The target is a bacterial hydrogenase formation chaperone of the HypC/HybG/HupF family.

Target sequence: MCLAIPGKVLETHLDHEMRMAKVEFGGIIKRICLEYVPEAKIGDYVLVHVGFALAIVDEEEAKRIYEMLESMGGLEELNDPPESERPPTQTLWRRVEPSEAVSLP

Starting nanobody, numbered sequentially along the chain: DVQLVESGGGLVQPGGSLRLSCAASESLSSFAFMAWYRQGPGEQRELVAVIDLFGNTKYADSVKGRFTISRDNAKNMVYLLMSNLRPEDTAVYYCNRPFGDPWGQGTQVTVSS

Structure prediction before any mutation:
């Protein structure tokens, strides 16, 4: 299994009654489910595994973890599209525009 | 301050096994990641294995398939089970958080005939 990856919560919203977030991982933004960490809020750092935030960590620890993951190659899943080697095209696996995938604040 | 005490090292023959232990002065459930590092004679300290809070692991290529990291949060212990040891595994082994500070004294592992 891949290691958990820390990221920063940029925004939150409800989607079909699930609490979701856009989470930034070193400039890459992914959509993450917050249902297991109901206390997470904008600005928090969360540990993410398989599309779910599972814990909140402080900023300094998140940065150390991220640096370690960079050095040992633990960030590979951030580069995979939702459908692995293939870009999404339609509504069920929604087409991802470059601006959505690489949007920066 | 977190104190980390490594133990379990020793002299072992090639092909042998050892289990290293790391005792933490604080609850390990506060540490999202724990790692083992090693430093051989005249070498830089290198990352050997890492484990996250959820039990996911990753290993350096040089030890993959031979070493197993584990953590017991209830006992505040991290372990490194080393098997099929080689002379190249000779080093002082340290546990820490990723890029953590300070370091413990480490535990010496020597693999020799």

Every structure and binding outcome here is a computational prediction, and none comes from an experiment.

What does Asp52His/Phe99Tyr do to the starting nanobody, our initial working design? Asp52, in the binder's CDR2 loop, rests on target Leu3 and hydrogen-bonds to the backbone of target Ala4. Phe99, in CDR3, lies against Glu67 and Met68 on a target helix.

Result: Predicted binding is much weaker, and the mutant has no reliable pose. The bulkier histidine may disrupt the backbone hydrogen bond, though either replacement could be responsible.

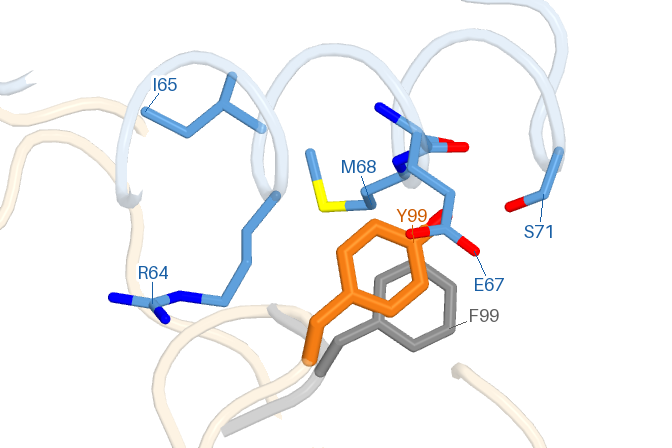
Overlay of Phe99Tyr near target Arg64, Glu67 and Met68, with the old side chain gray, the new one orange and target residues blue. Here and below, any dashes link polar atoms that lie close in one sampled model; some don't hold up in repeat predictions, and the text doesn't count them.

How does Lys58Phe/Pro98Gln fare? Lys58 in CDR2 lies along target Leu3, Met72 and Gly74, while Pro98 in CDR3 sits on target Met68.

Result: Predicted binding is about the same, so the working design stands. Phe58 still covers Leu3 and Met72, suggesting that a ring can substitute for lysine's hydrocarbon stem. Gln98 only grazes target Arg64, and binder Phe99 trades target Glu67 for Ile65.

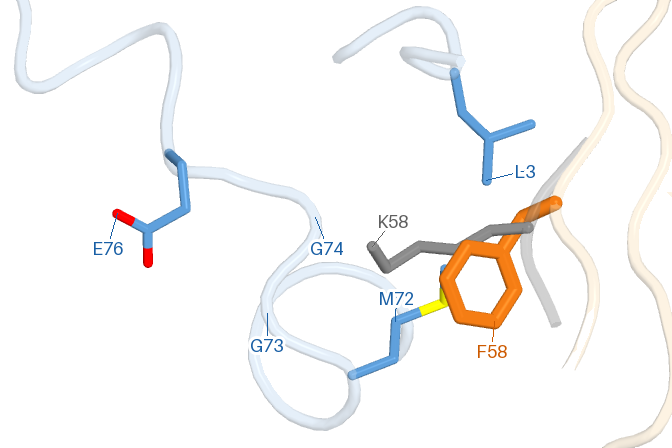
Lys58Phe beside target Leu3, Met72 and Gly74.

What happens with Asn56Arg/Thr57Ser, both in CDR2? Asn56 nestles against target Cys2 and Leu3 and hydrogen-bonds to the Cys2 backbone. Thr57 just brushes target Met1 and Leu3.

Result: The mutant is predicted to bind far more weakly, with no dependable placement on the target. Arginine may be too long for the spot asparagine occupies beside the target's N-terminus.

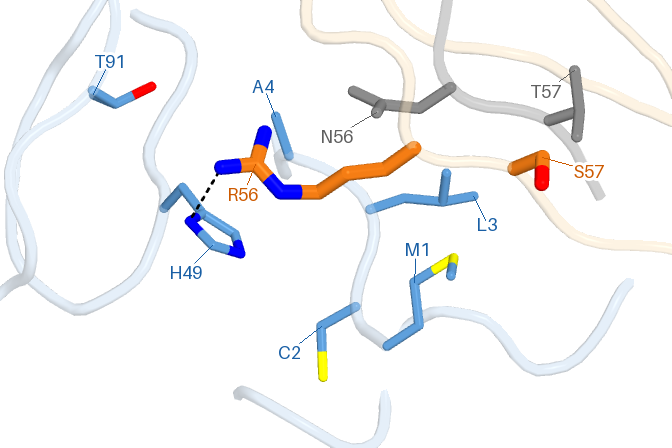
Asn56Arg/Thr57Ser near target Met1, Cys2, Leu3 and His49.

What about Tyr59Leu/Phe99Leu? Tyr59 in CDR2 has no consistent contact with the target, and Phe99 leans on target Glu67 and Met68.

Result: Predicted binding is stronger, and this mutant becomes the working design. Leu99 settles against target Arg64, while Leu59 lightly touches target Met72. A smaller, flexible hydrophobic side chain may fit the helix surface more easily, but the two replacements cannot be credited separately.

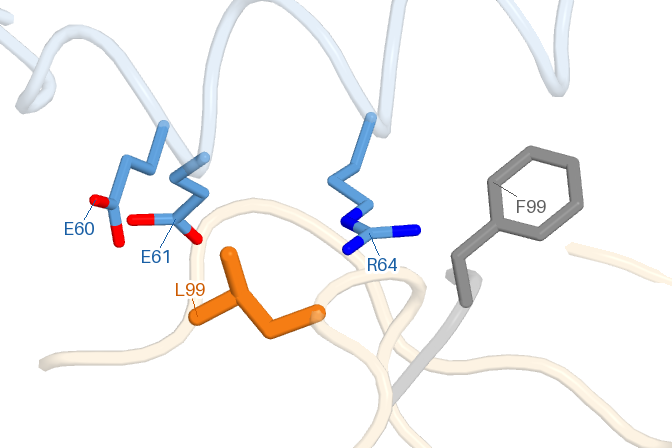
Overlay of Phe99Leu near target Glu60, Glu61 and Arg64.

What is the effect of Asp52Glu/Thr57Tyr? Asp52 contacts target Leu3 and bonds to the Ala4 backbone, while Thr57 skims target Met1 and Leu3.

Result: Predicted binding weakens. Glu52 keeps the hydrogen bond, but it loses contact with Leu3, as do binder Phe33 and Val50. Tyr57 stays peripheral. Glutamate's extra carbon may hold the binder slightly away from Leu3, preserving the bond at the expense of nearby packing.

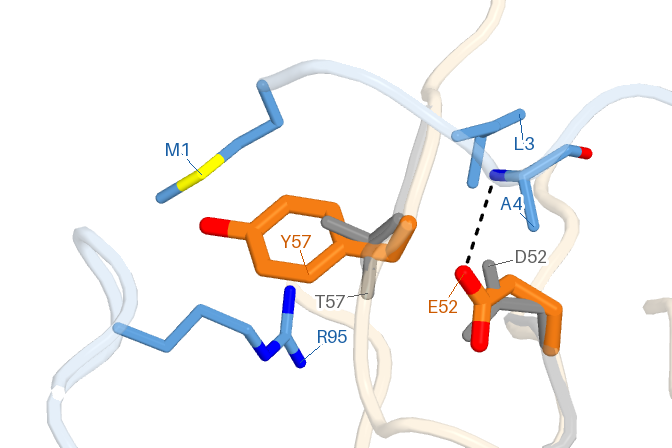
Overlay of Asp52Glu/Thr57Tyr near target Met1, Leu3 and Ala4.

How does the target respond to Val50Asn/Asn56Ser? Val50 in CDR2 sits on a hydrophobic patch formed by target Leu3, Met68 and Met72. Asn56 bonds to the target's Cys2 backbone and contacts Cys2, Leu3 and His49.

Result: The pair gives weaker predicted binding. Asn50 holds on to Met68 alone. Ser56 retains the hydrogen bond and Leu3, but no longer packs against Cys2 or His49. A polar amide probably suits the greasy patch poorly, and serine fills less space than asparagine.

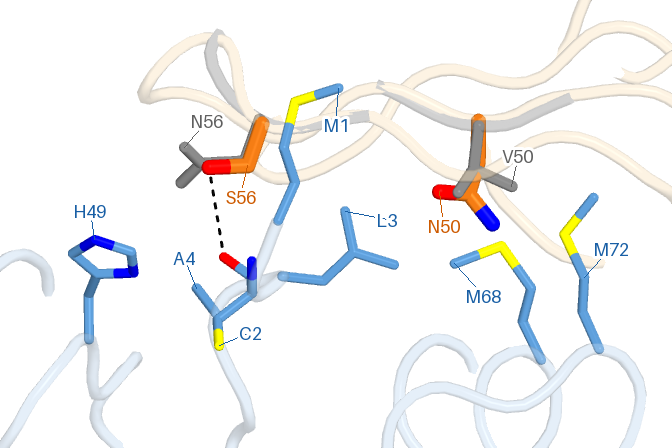
Val50Asn/Asn56Ser among target Cys2, Leu3, His49, Met68 and Met72.

What comes of Asn56Leu/Thr57Ser? Asn56 combines its bond to the target's Cys2 backbone with packing on Cys2, Leu3 and His49. Thr57 has only glancing contact with target Met1 and Leu3.

Result: Binding is predicted to be weaker. Leu56 reaches Leu3 and His49, but the Cys2 contacts are gone, and Ser57 merely brushes Leu3. Leucine is close to asparagine in size yet has no polar group, so the missing hydrogen bond is a plausible cause.

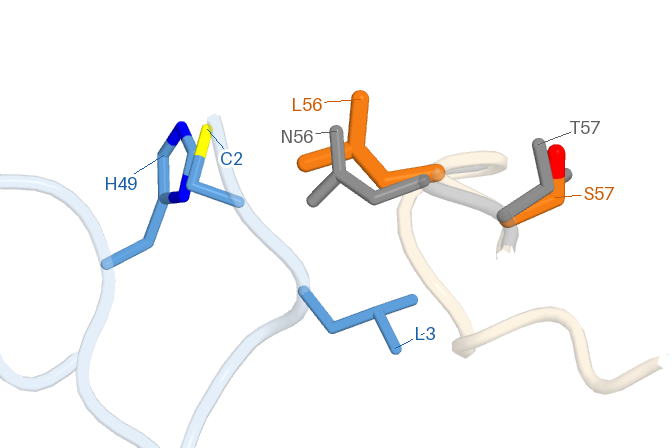
Overlay of Asn56Leu/Thr57Ser near target Cys2, Leu3 and His49.

What does Asp52Gly/Leu53Arg do? Asp52 contacts target Leu3 and the Ala4 backbone, and its CDR2 neighbor Leu53 grazes Ala55 on a target strand.

Result: Predicted binding falls sharply, and no trustworthy pose emerges. Glycine has no side chain to make the Ala4 bond, while arginine brings a charge toward a nonpolar surface. Either could be costly.

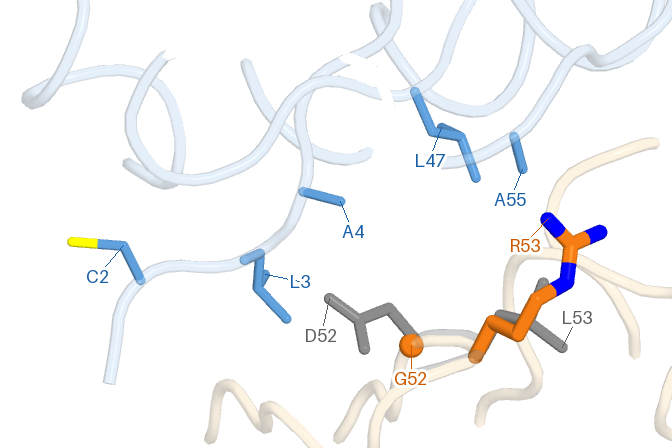
Overlay of Asp52Gly/Leu53Arg near target Leu3, Ala4, Leu47 and Ala55.

How does Phe33Leu/Leu99Phe compare? Phe33 in CDR1 spans target Leu3, Ile65 and Met68, and Leu99 rests on target Arg64.

Result: Much weaker binding is predicted, without a credible pose. Phe99 was tolerated in the starting design, which casts suspicion on position 33. Leucine may lack the reach to bridge the target's N-terminus and helix as a ring does.

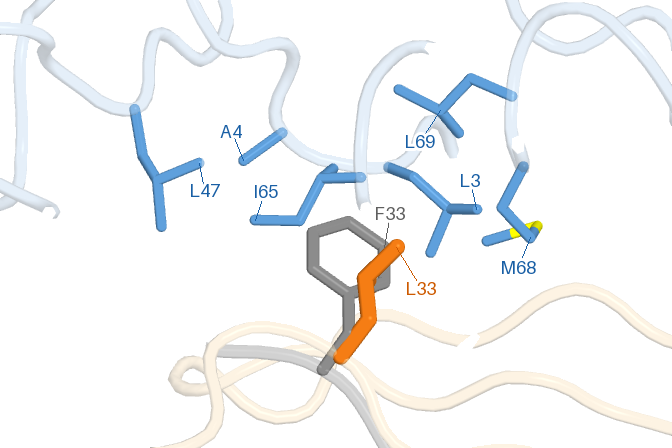
Phe33Leu near target Leu3, Ile65 and Met68.

What happens with Thr57Lys/Gly100Ala? Thr57 sits at the edge of the interface near target Met1 and Leu3, and Gly100 in CDR3 makes no steady contact.

Result: Predicted binding strengthens, and both replacements join the working design. Lys57 is as peripheral as threonine, and Ala100 just touches target Arg64. Binder Leu99 gains target Met68, while Pro98 loses a contact with target Ile65. These small shifts do not clearly explain the gain, although alanine might stiffen CDR3 in a useful shape.

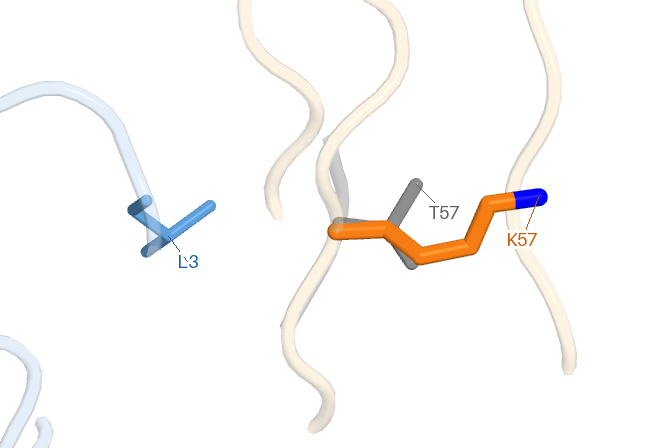
Thr57Lys beside target Leu3.

What about Asn56Asp/Pro98Leu? In the working design, Asn56 contacts target Cys2, Leu3 and His49 and hydrogen-bonds to His49. Pro98 rests on target Met68.

Result: This mutant has weaker predicted binding. Asp56 keeps the His49 bond and packs against Met1, Cys2 and Leu3, while Leu98 contacts Ile65 and Met68 and makes a backbone hydrogen bond with Arg64. However, binder Leu99 loses target Arg64 and Glu67, and the binder's framework Leu47 loses Met68. Removing proline may reshape CDR3, or the new charge at 56 may be costly to bury.

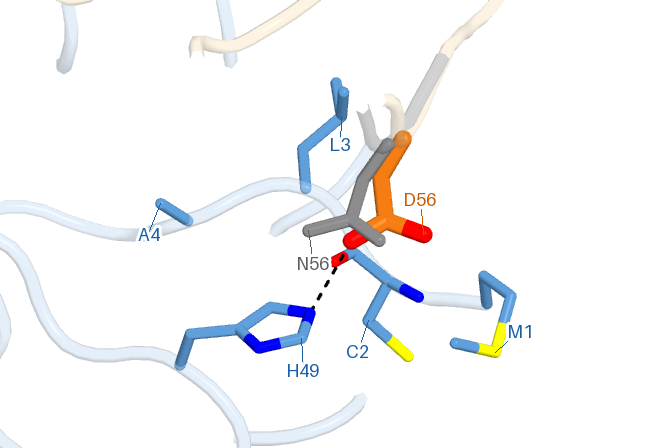
Asn56Asp near target Met1, Cys2, Leu3 and His49.

What is the effect of Phe31Leu/Leu99Ile? Phe31 in CDR1 skims target Glu61, while Leu99 now lies across target Arg64, Glu67 and Met68.

Result: Predicted binding is weaker. Leu31 has no steady contact, and Ile99 keeps Glu67 and Met68 but misses Arg64. Binder Asn56 loses its His49 bond, though it gains target Met1, and Pro98 regains target Ile65. Isoleucine branches closer to the backbone than leucine and may follow the helix less well.

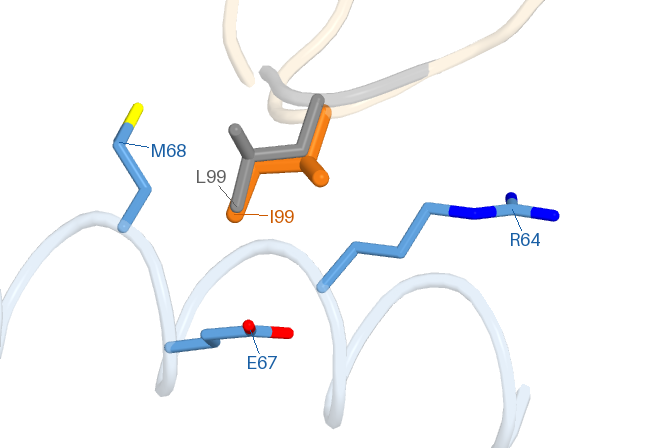
Overlay of Leu99Ile near target Arg64, Glu67 and Met68.

How does Phe31Tyr/Phe33Ile fare? Phe31 has its light contact with target Glu61, and Phe33 sits among target Leu3, Ile65, Met68 and Leu69.

Result: Predicted binding drops a long way. Tyr31 behaves much as phenylalanine does, but Ile33 reaches only Ile65 and Met68. Binder Asn56 also loses its His49 bond, and Leu99 loses Met68. The likeliest explanation is that isoleucine underfills the space at 33, loosening the interface on both sides.

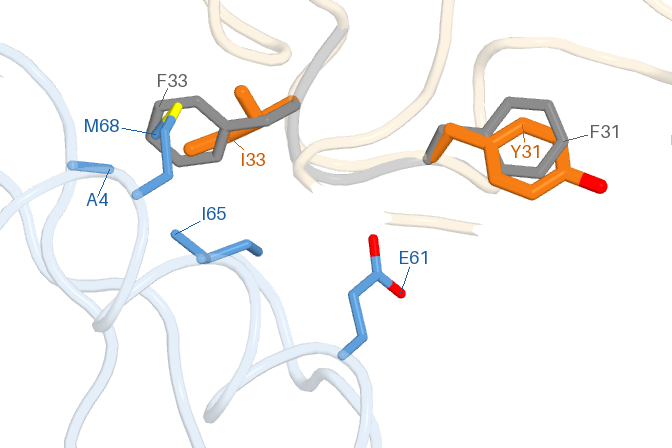
Overlay of Phe31Tyr/Phe33Ile near target Ala4, Glu61, Ile65 and Met68.

What comes of Asp52Thr/Leu99Phe? Asp52 bonds to the backbone of target Ala4, and Leu99 covers target Arg64, Glu67 and Met68.

Result: The prediction is for far weaker binding, with the pose left uncertain. Threonine's short, neutral side chain may not reproduce the carboxylate's bond, and restoring Phe99 could add to the loss. Among the replacements tried at 52, only glutamate, which keeps the carboxylate, appears in a mutant with a reliable pose.

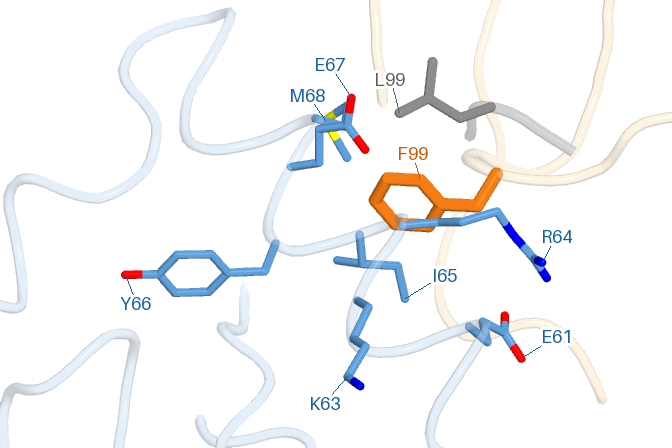
Overlay of Leu99Phe near target Arg64, Glu67 and Met68.

What does Phe33Leu/Leu99Gly do? Phe33 contacts target Leu3, Ile65, Met68 and Leu69, and Leu99 meets the same helix at Arg64, Glu67 and Met68.

Result: Predicted binding is far weaker, and the mutant cannot be placed with confidence. Both replacements remove hydrophobic surface facing the helix. Every mutant with an aliphatic residue at 33 shows a large loss, though each carries another replacement too.

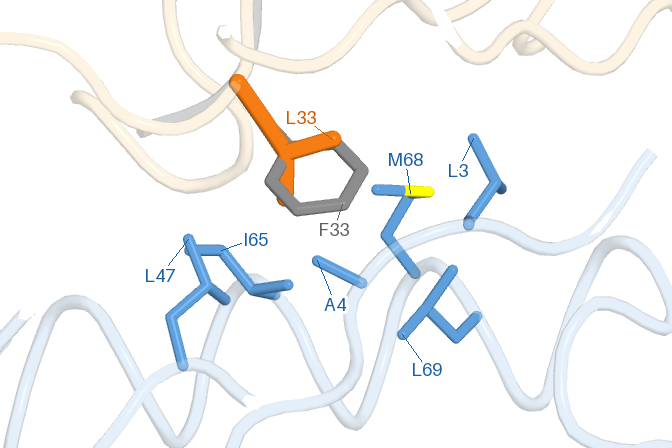
Overlay of Phe33Leu near target Leu3, Ile65, Met68 and Leu69.

What happens with Phe33Tyr/Phe54Val? Phe33 lies between target Leu3 and the helix residues Ile65, Met68 and Leu69. Phe54 in CDR2 covers target Ala4 and the strand residues Leu47 and Leu54.

Result: Stronger binding is predicted, and the mutant becomes the working design. Tyr33 keeps Leu3, Ile65 and Met68, gives up Leu69, and both packs against Ala4 and hydrogen-bonds to its backbone. Val54 retains only target Leu54, but binder Asp52 now packs on Ala4 and binder Leu53 on target Leu47. Tyrosine probably helps by adding a polar anchor to the ring, while valine may let its neighbors move closer. Neither is tested alone.

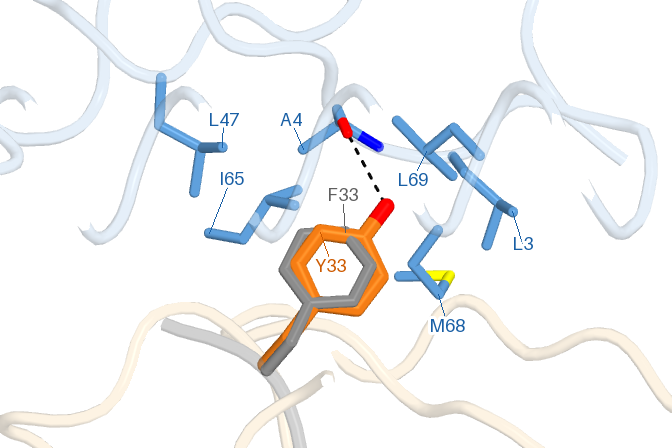
Phe33Tyr among target Leu3, Ala4, Ile65 and Met68.

This mutant is the best design overall, carrying Phe33Tyr/Phe54Val/Thr57Lys/Tyr59Leu/Phe99Leu/Gly100Ala. Its modelled interface is confident, and its predicted binding is much stronger than that of the starting nanobody.

Final sequence: DVQLVESGGGLVQPGGSLRLSCAASESLSSFAYMAWYRQGPGEQRELVAVIDLVGNKKLADSVKGRFTISRDNAKNMVYLLMSNLRPEDTAVYYCNRPLADPWGQGTQVTVSS

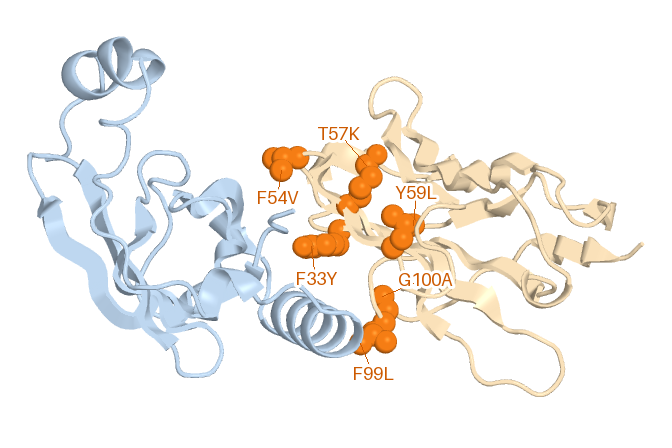
The whole final complex, with the target pale blue, the binder pale orange and side chains that differ from the start as orange spheres.

The predictions favor a binder that covers the hydrophobic surface of target Leu3, Ile65, Met68 and Met72 while hydrogen-bonding to the target's N-terminal backbone. Binder position 33 does best with an aromatic ring, and tyrosine there also reaches the Ala4 backbone. Asp52 supplies a short carboxylate for that same residue, and Asn56 offers a compact, neutral amide for Cys2 and His49.

Around these anchors, the favored binder residues are mostly nonpolar: Leu47 and Val50 on the target's methionines, Leu53 and Val54 on its strand leucines, and Pro98 and Leu99 along its helix. Position 58 appears to accept either lysine or phenylalanine over Leu3 and Met72. Lys57, Leu59 and Ala100 accompany predicted gains without a clear role in contact.

Since all replacements come in pairs, the cautions are inferences. The predictions argue against aliphatic residues at 33, replacing Asp52 or Asn56, placing a polar group at 50, and swapping Leu99 for a ring, isoleucine or glycine.